How does a nanobody hold on to a surface built largely of beta strands, where hydrophobic and aromatic side chains lie among polar and charged ones? It has to cover the former while supplying partners for any of the latter that it shields from water. The target here is a fibronectin type-III domain-containing protein from Lentimicrobium sp. Each binding result below is a model's prediction, as is each structure, and none is a measurement.

Target sequence: MTGKAASLPVIDDVDVVIDGGTATISANITPGNASTIVGLQHGATNEYGTDTRSEESPLSGYETVRDEWEITGLLPGTYHYMIYATNALGTAETEDLTFEII

Starting nanobody: QVQLVESGGGLVRPGGSLRLSCAASGSISSFYFVGWYRQAPGKQRELVARIFIGGHINYADSVKGRFTISRDNAKNAVYLQMNSLKPEDTAVYYCNALSSSDDGPEYWGQGTQVTVSS

Co-folded model of the target and the binder:
Amino acid sequence: MTGKAASLPVIDDVDVVIDGGTATISANITPGNASTIVGLQHGATNEYGTDTRSEESPLSGYETVRDEWEITGLLPGTYHYMIYATNALGTAETEDLTFEII
Amino acid sequence: QVQLVESGGGLVRPGGSLRLSCAASGSISSFYFVGWYRQAPGKQRELVARIFIGGHINYADSVKGRFTISRDNAKNAVYLQMNSLKPEDTAVYYCNALSSSDDGPEYWGQGTQVTVSS
């Protein structure tokens, strides 16, 4: 098929893997056939504090890509994060999400 | 290279208002986002408000209803109207933008101090 239209980015299949003081956050990003920047906001509160662009940004085309972020050196506690993906058509973002370091 | 310069900070009593301005030396209409972060002493820098290229606006929960971000693409300026200020809003406020070019750098201003004190 030719002439595929651009669309809003899609974020799905968000996952977190904890290993000691390290959290690995990952998600599927579908850029929607438009140049798409992806990032993770995270921190100890729902106001976050750190914004980390994915290494694969910007994405293009319509193939889904698995983006991943590693956060190390975390002390025990509850942490918050949100993933965003934005292109010229608009922005997709997750809700505020949490994970625990024990 | 784009430069971002903040202005409008100052000392204000609780309940007061301030309007921050961020002047950009280049076009802001081509950035993925432009916005404001703040950092209080001893705390991590946090997002306050951001406008994405498609027009979506994101506010920190702590400022929703009190702060309003806007932009003027013709003047390459971004504004933050801060109403009902609280001592907890005391921080250095930074203008921030992300270029839409491949692997474009994030740009940061040098910051403007906002102090809310009774």
């Amino acid at each position: 098929m030719t002439g595929k239209a651009a669309s809003l980015p899609v974020i799905d299949d968000v996952d977190v893997v904890i290993d000691g003081g390290t959290a690995t956050i990952s998600a599927n990003i579908t850029p929607g056939n438009a140049s798409t920047i992806v990032g993770l906001q995270h921190g100890a509160t729902n106001e976050y504090g750190t914004d980390t662009r994915s290494e694969e940004s910007p994405l293009s085309g319509y193939e889904t890509v698995r983006d991943e972020w590693e956060i190390t050196g975390l002390l025990p506690g509850t942490y918050h994060y949100m993933i965003y993906a934005t292109n010229a058509l608009g922005t997709a973002e997750t809700e505020d999400l949490t994970f625990e370091i024990i | 290279q784009v430069q971002l310069v903040e202005s409008g900070g100052g000392l204000v009593r609780p309940g007061g208002s301030l309007r921050l301005s961020c002047a950009a030396s280049g076009s802001i209409s081509s950035f993925y986002f432009v916005g404001w972060y703040r950092q209080a002493p001893g705390k991590q820098r946090e997002l306050v408000a951001r406008i994405f290229i498609g027009g979506h606006i994101n506010y920190a929960d702590s400022v929703k209803g009190r702060f309003t971000i806007s932009r003027d693409n013709a003047k390459n300026a971004v504004y933050l109207q801060m109403n009902s200020l609280k001592p907890e809003d005391t921080a250095v406020y930074y203008c921030n933008a992300l270029s839409s070019s491949d692997d474009g750098p994030e740009y940061w201003g040098q910051g403007t101090q906002v102090t809310v004190s009774s």

Residues are numbered sequentially along each chain, not by an antibody scheme. Each design adds one nanobody mutation to the best design so far and is compared with it.

Q: What happens when R50W replaces an arginine in CDR2?

A: Predicted binding is weaker. The nanobody's Arg50 forms a salt bridge with Asp51 on a target strand, and with tryptophan the model finds no reliable placement for the nanobody. The bulky, neutral ring probably leaves that carboxylate without a charged partner. The starting design is kept.

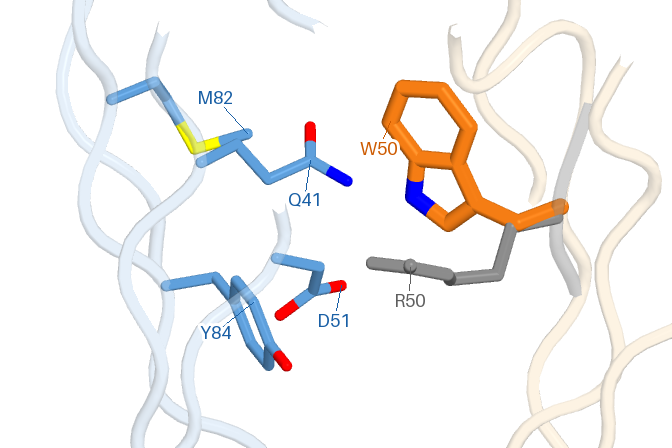
R50W overlaid on the earlier pose, with the old side chain in gray, the new one in orange, and target Gln41, Asp51, Met82 and Tyr84 in blue. Each close-up shows one of several predicted models, with close polar atoms joined by dashes; the description keeps to bonds found in a majority of the models.

Q: How does I53T, also in CDR2, fare?

A: It weakens predicted binding. The nanobody's Ile53 only grazes the target's Asn87 and Ala88, yet the smaller, more polar threonine leaves the binding mode uncertain. So light a contact does not readily explain the loss. Isoleucine stays.

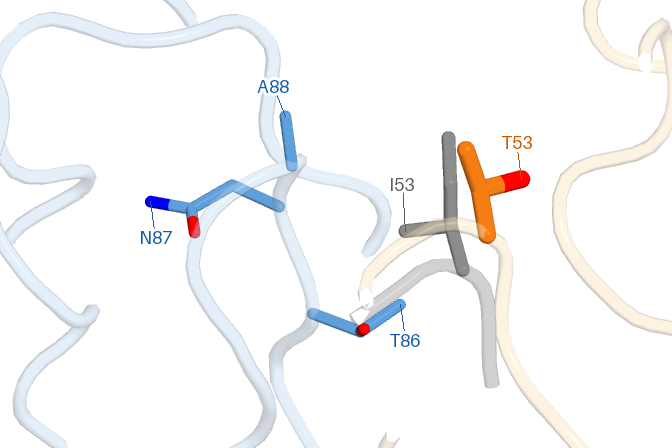
I53T with target Thr86, Asn87 and Ala88.

Q: What does G104E do in CDR3?

A: Predicted binding is weaker here too. The backbone of the nanobody's Gly104 hydrogen-bonds to the target's Arg53, whereas the glutamate design has no dependable pose. An acid might seem a natural partner for that arginine, but nothing shows the pair forming. The charge may be unwelcome at this spot, and the mutation is dropped.

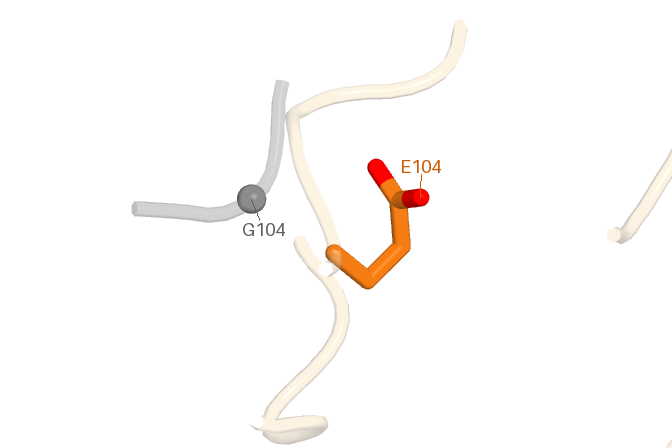
G104E, with no target residue close enough to be drawn.

Q: And G104M at the same position?

A: Predicted binding is much stronger. The glycine's backbone hydrogen bond gives way to a methionine resting against Ser57 and Pro58 in a target loop. Elsewhere, the nanobody's Glu106 gains a salt bridge with target Arg53, its Asn58 a hydrogen bond to target Glu93, and its Ala60 a contact with target Glu47. A flexible, nonpolar side chain plausibly suits the proline ring as glutamate does not, and may help seat the wider interface. This becomes the best design so far.

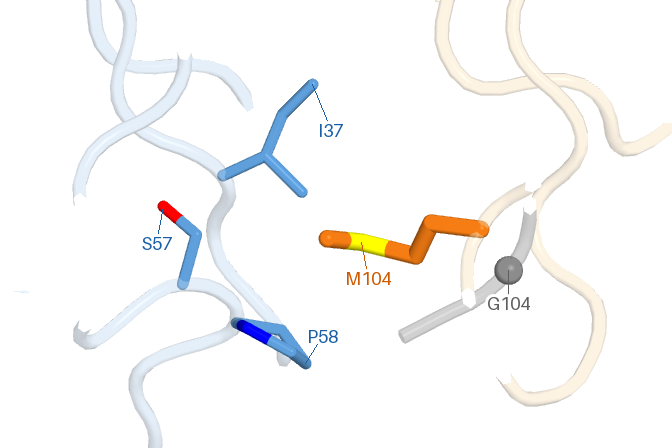
G104M with target Ile37, Ser57 and Pro58.

Q: What comes of F33W in CDR1?

A: The mutation makes predicted binding weaker. The nanobody's Phe33 lies against target Ile37, while tryptophan meets target Arg53 and Tyr84 instead, and the nanobody's Leu98 and Met104 take up contact with Ile37. Meanwhile, its Glu46 and Ala60 lose touch with target Glu47, and its Asn58 loses the hydrogen bond to Glu93. The larger ring seems to shift the nanobody at the expense of more distant contacts, so Phe33 remains.

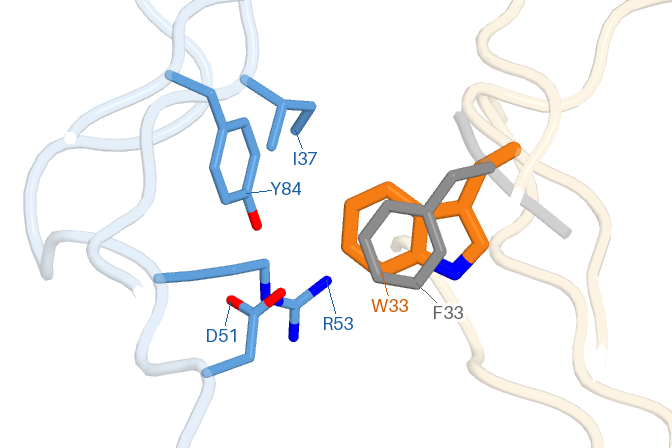
F33W with target Ile37, Asp51, Arg53 and Tyr84.

Q: What is the effect of R50L in CDR2?

A: Predicted binding is far weaker. Leucine cannot reproduce the arginine's salt bridge to target Asp51, and no convincing complex emerges. Since leucine is smaller than tryptophan, missing charge is a likelier common cause than crowding.

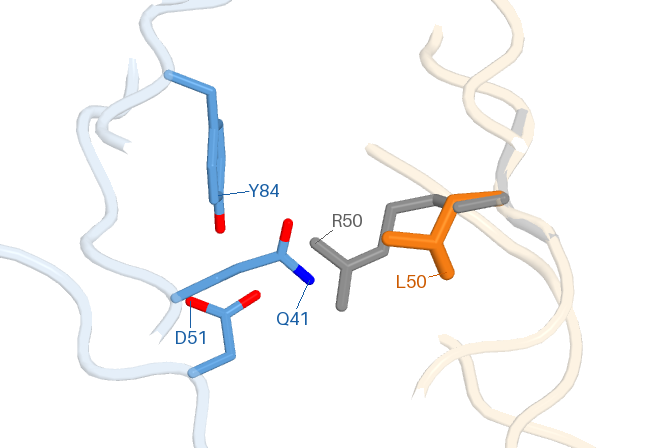
R50L overlaid on the earlier pose, with target Gln41, Asp51 and Tyr84.

Q: How does CDR2 respond to F52T?

A: With much weaker predicted binding. The nanobody's Phe52 covers Tyr84, Thr86 and Thr91 on the target's strands, and with threonine the pose is uncertain. A short side chain presumably cannot span the patch that the flat ring covers. The mutation is set aside.

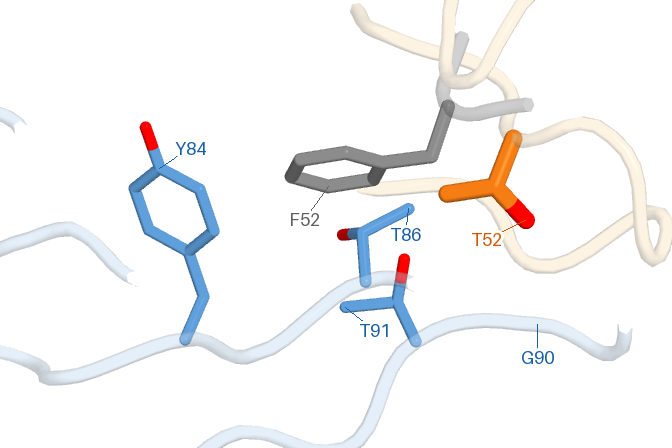
F52T with target Tyr84, Thr86, Gly90 and Thr91.

Q: What about I53M, next door in CDR2?

A: Predicted binding weakens sharply. In the best design so far, the nanobody's Ile53 sits against target Asn87, but the methionine version cannot be placed reliably. Threonine keeps the branching and methionine the nonpolar character, so the position may need both, which isoleucine provides.

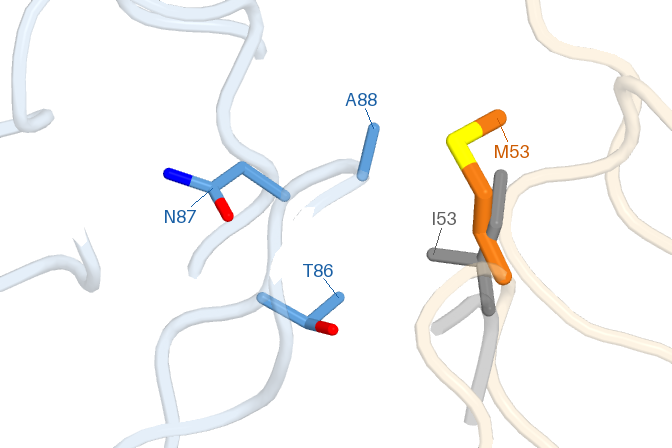
I53M with target Thr86, Asn87 and Ala88.

Q: Where does F52L lead?

A: To far weaker predicted binding. Leucine replaces the CDR2 ring that lies over target Tyr84, Thr86 and Thr91, and the model no longer settles on a binding mode. Together with the threonine result, this suggests that a broad aromatic face matters more than hydrophobicity alone. Phe52 is retained.

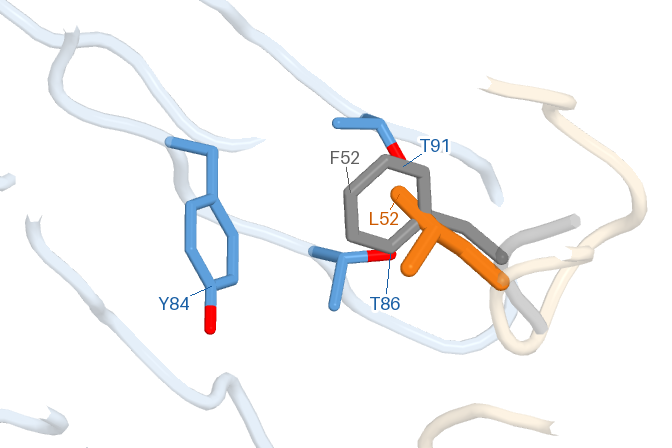
F52L with target Tyr84, Thr86 and Thr91.

Q: What follows from the charge reversal E106K in CDR3?

A: Predicted binding is much weaker. The nanobody's Glu106 pairs with target Arg53 in a salt bridge, and the lysine design has no trustworthy pose. The likely reason is that an attraction has become a repulsion between positive charges, and the glutamate stays.

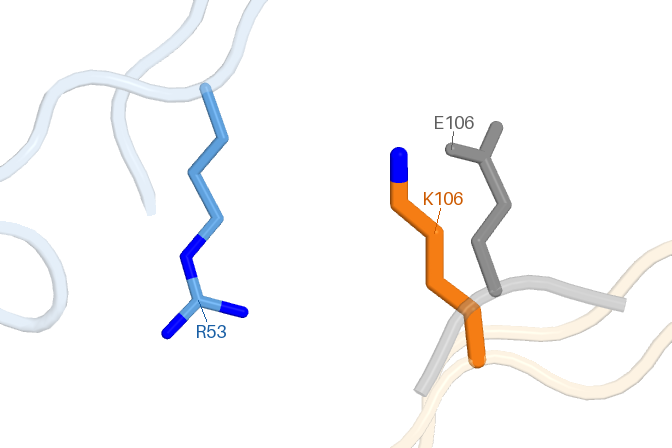
E106K with target Arg53.

Q: How does L98D, also in CDR3, turn out?

A: It greatly weakens predicted binding. The nanobody's Leu98 leans on target Arg53, while aspartate leaves the complex ill defined. Arginine has a hydrocarbon stem as well as a charged tip, and leucine probably offers nonpolar contact that a short acid, costly to remove from water, cannot. Leucine is kept.

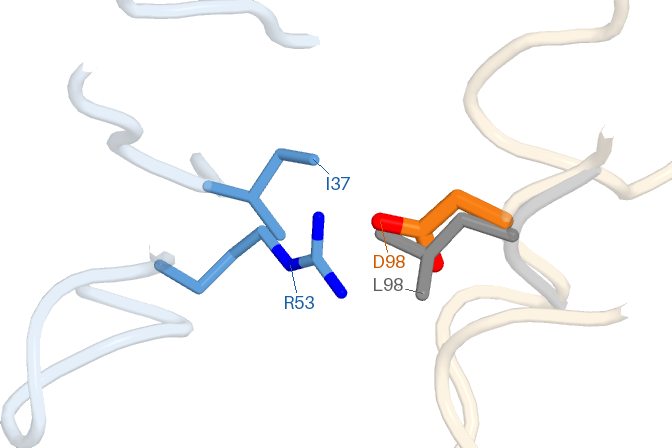
L98D overlaid on the earlier pose, with target Ile37 and Arg53.

Q: What does R50N, a polar substitution in CDR2, do?

A: Predicted binding is again far weaker. The salt bridge to target Asp51 is given up, and no reliable pose takes its place. Asparagine can donate hydrogen bonds, but it apparently lacks the reach and charge needed to stand in for arginine.

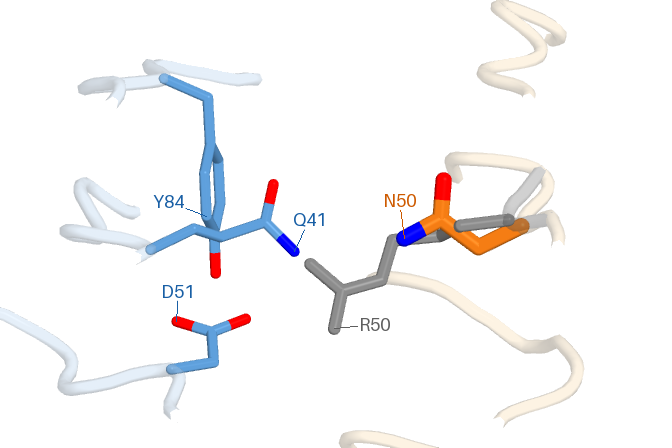
R50N overlaid on the earlier pose, with target Gln41, Asp51 and Tyr84.

Q: What happens with F52Y in CDR2?

A: Predicted binding is stronger. Tyrosine covers the same target residues as phenylalanine, Tyr84, Thr86 and Thr91, which fits the idea that this patch favors an aromatic ring. The unchanged contacts do not explain why the added hydroxyl helps. Tyr52 joins Met104 in the best design so far.

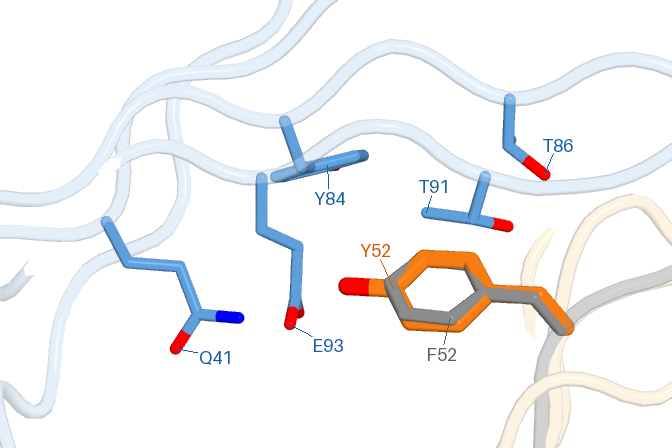
F52Y with target Gln41, Tyr84, Thr86, Thr91 and Glu93.

Q: Does R50Y change anything?

A: Yes, predicted binding becomes much weaker. Without the CDR2 arginine's bridge to target Asp51, the nanobody's placement is once more uncertain. Tryptophan, leucine, asparagine and tyrosine differ in size and polarity but are all neutral, which points to the positive charge as the missing feature. Arg50 stays.

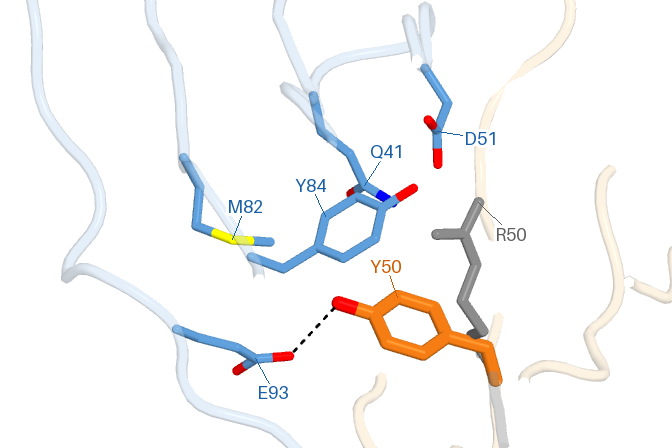
R50Y with target Gln41, Asp51, Met82, Tyr84 and Glu93.

Q: What is the result of S99D in CDR3?

A: Far weaker predicted binding. Neither the nanobody's Ser99 nor the aspartate keeps a lasting contact with the target, so contacts offer no explanation. The new charge might disturb the loop's shape, since Asp102 and Asp103 are close by in the nanobody's sequence, but that is conjecture. Serine is retained.

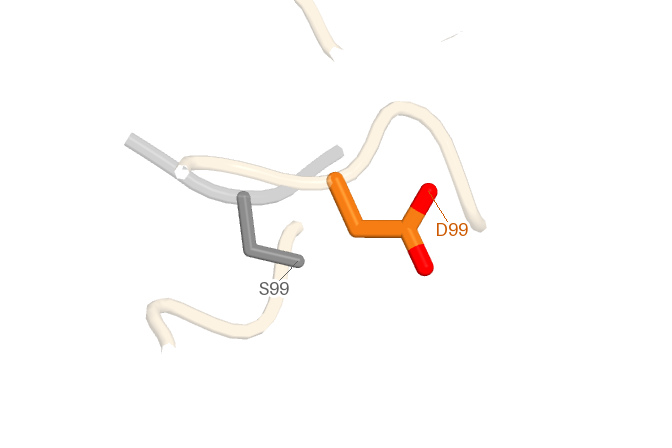
S99D, with no target residue close enough to be drawn.

Q: How does N58H in CDR2 fare?

A: Predicted binding is much stronger. The nanobody's Asn58 hydrogen-bonds to target Glu93, and histidine preserves that bond while also laying its ring against the glutamate. Elsewhere, the nanobody's Phe33 gains contact with target Tyr84, its framework Arg38 forms a salt bridge with target Glu47, and its Leu47 meets target Gln41. A ring that can both bond and make close contact may seat the nanobody more snugly. The mutation is carried forward.

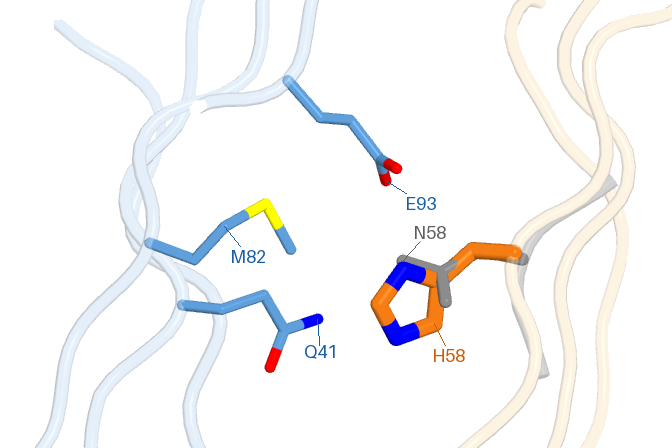
N58H with target Gln41, Met82 and Glu93.

Q: Which design comes out on top?

A: The one combining G104M, F52Y and N58H. Its predicted binding is much stronger than that of the starting design, and its interface is modelled with confidence.

Final nanobody: QVQLVESGGGLVRPGGSLRLSCAASGSISSFYFVGWYRQAPGKQRELVARIYIGGHIHYADSVKGRFTISRDNAKNAVYLQMNSLKPEDTAVYYCNALSSSDDMPEYWGQGTQVTVSS

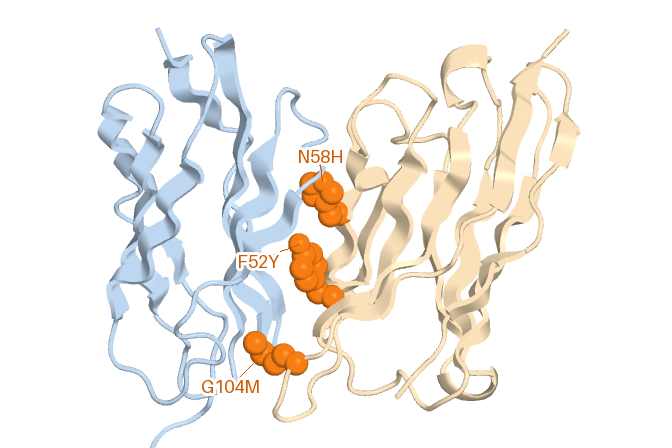
The whole final complex, with the target in pale blue, the nanobody in pale orange and the side chains that differ from the start as orange spheres.

Q: What does this target want from a binder?

A: The predictions favor specific partners for its charges: the nanobody's Arg50 for target Asp51, and Glu106 for target Arg53, with nonpolar Leu98 alongside. They favor an aromatic ring at nanobody position 52 over target Tyr84, Thr86 and Thr91, with tyrosine the best of those tried. At position 58 they prefer histidine, and in the final model the nanobody's Tyr52, His56 and His58 all hydrogen-bond to target Glu93.

Nonpolar side chains appear to need the appropriate shape: Met104 against target Ser57 and Pro58, Phe33 against Ile37 and Tyr84, and Ile53 against Asn87. The framework also takes part, notably around target Glu47, though no mutation tests its role.

In the nanobody, the predictions argue against neutral residues at 50, nonaromatic ones at 52, tryptophan at 33, threonine or methionine at 53, and lysine at 106. They also disfavor new acids at CDR3 positions 98, 99 and 104, even though that loop faces a target arginine.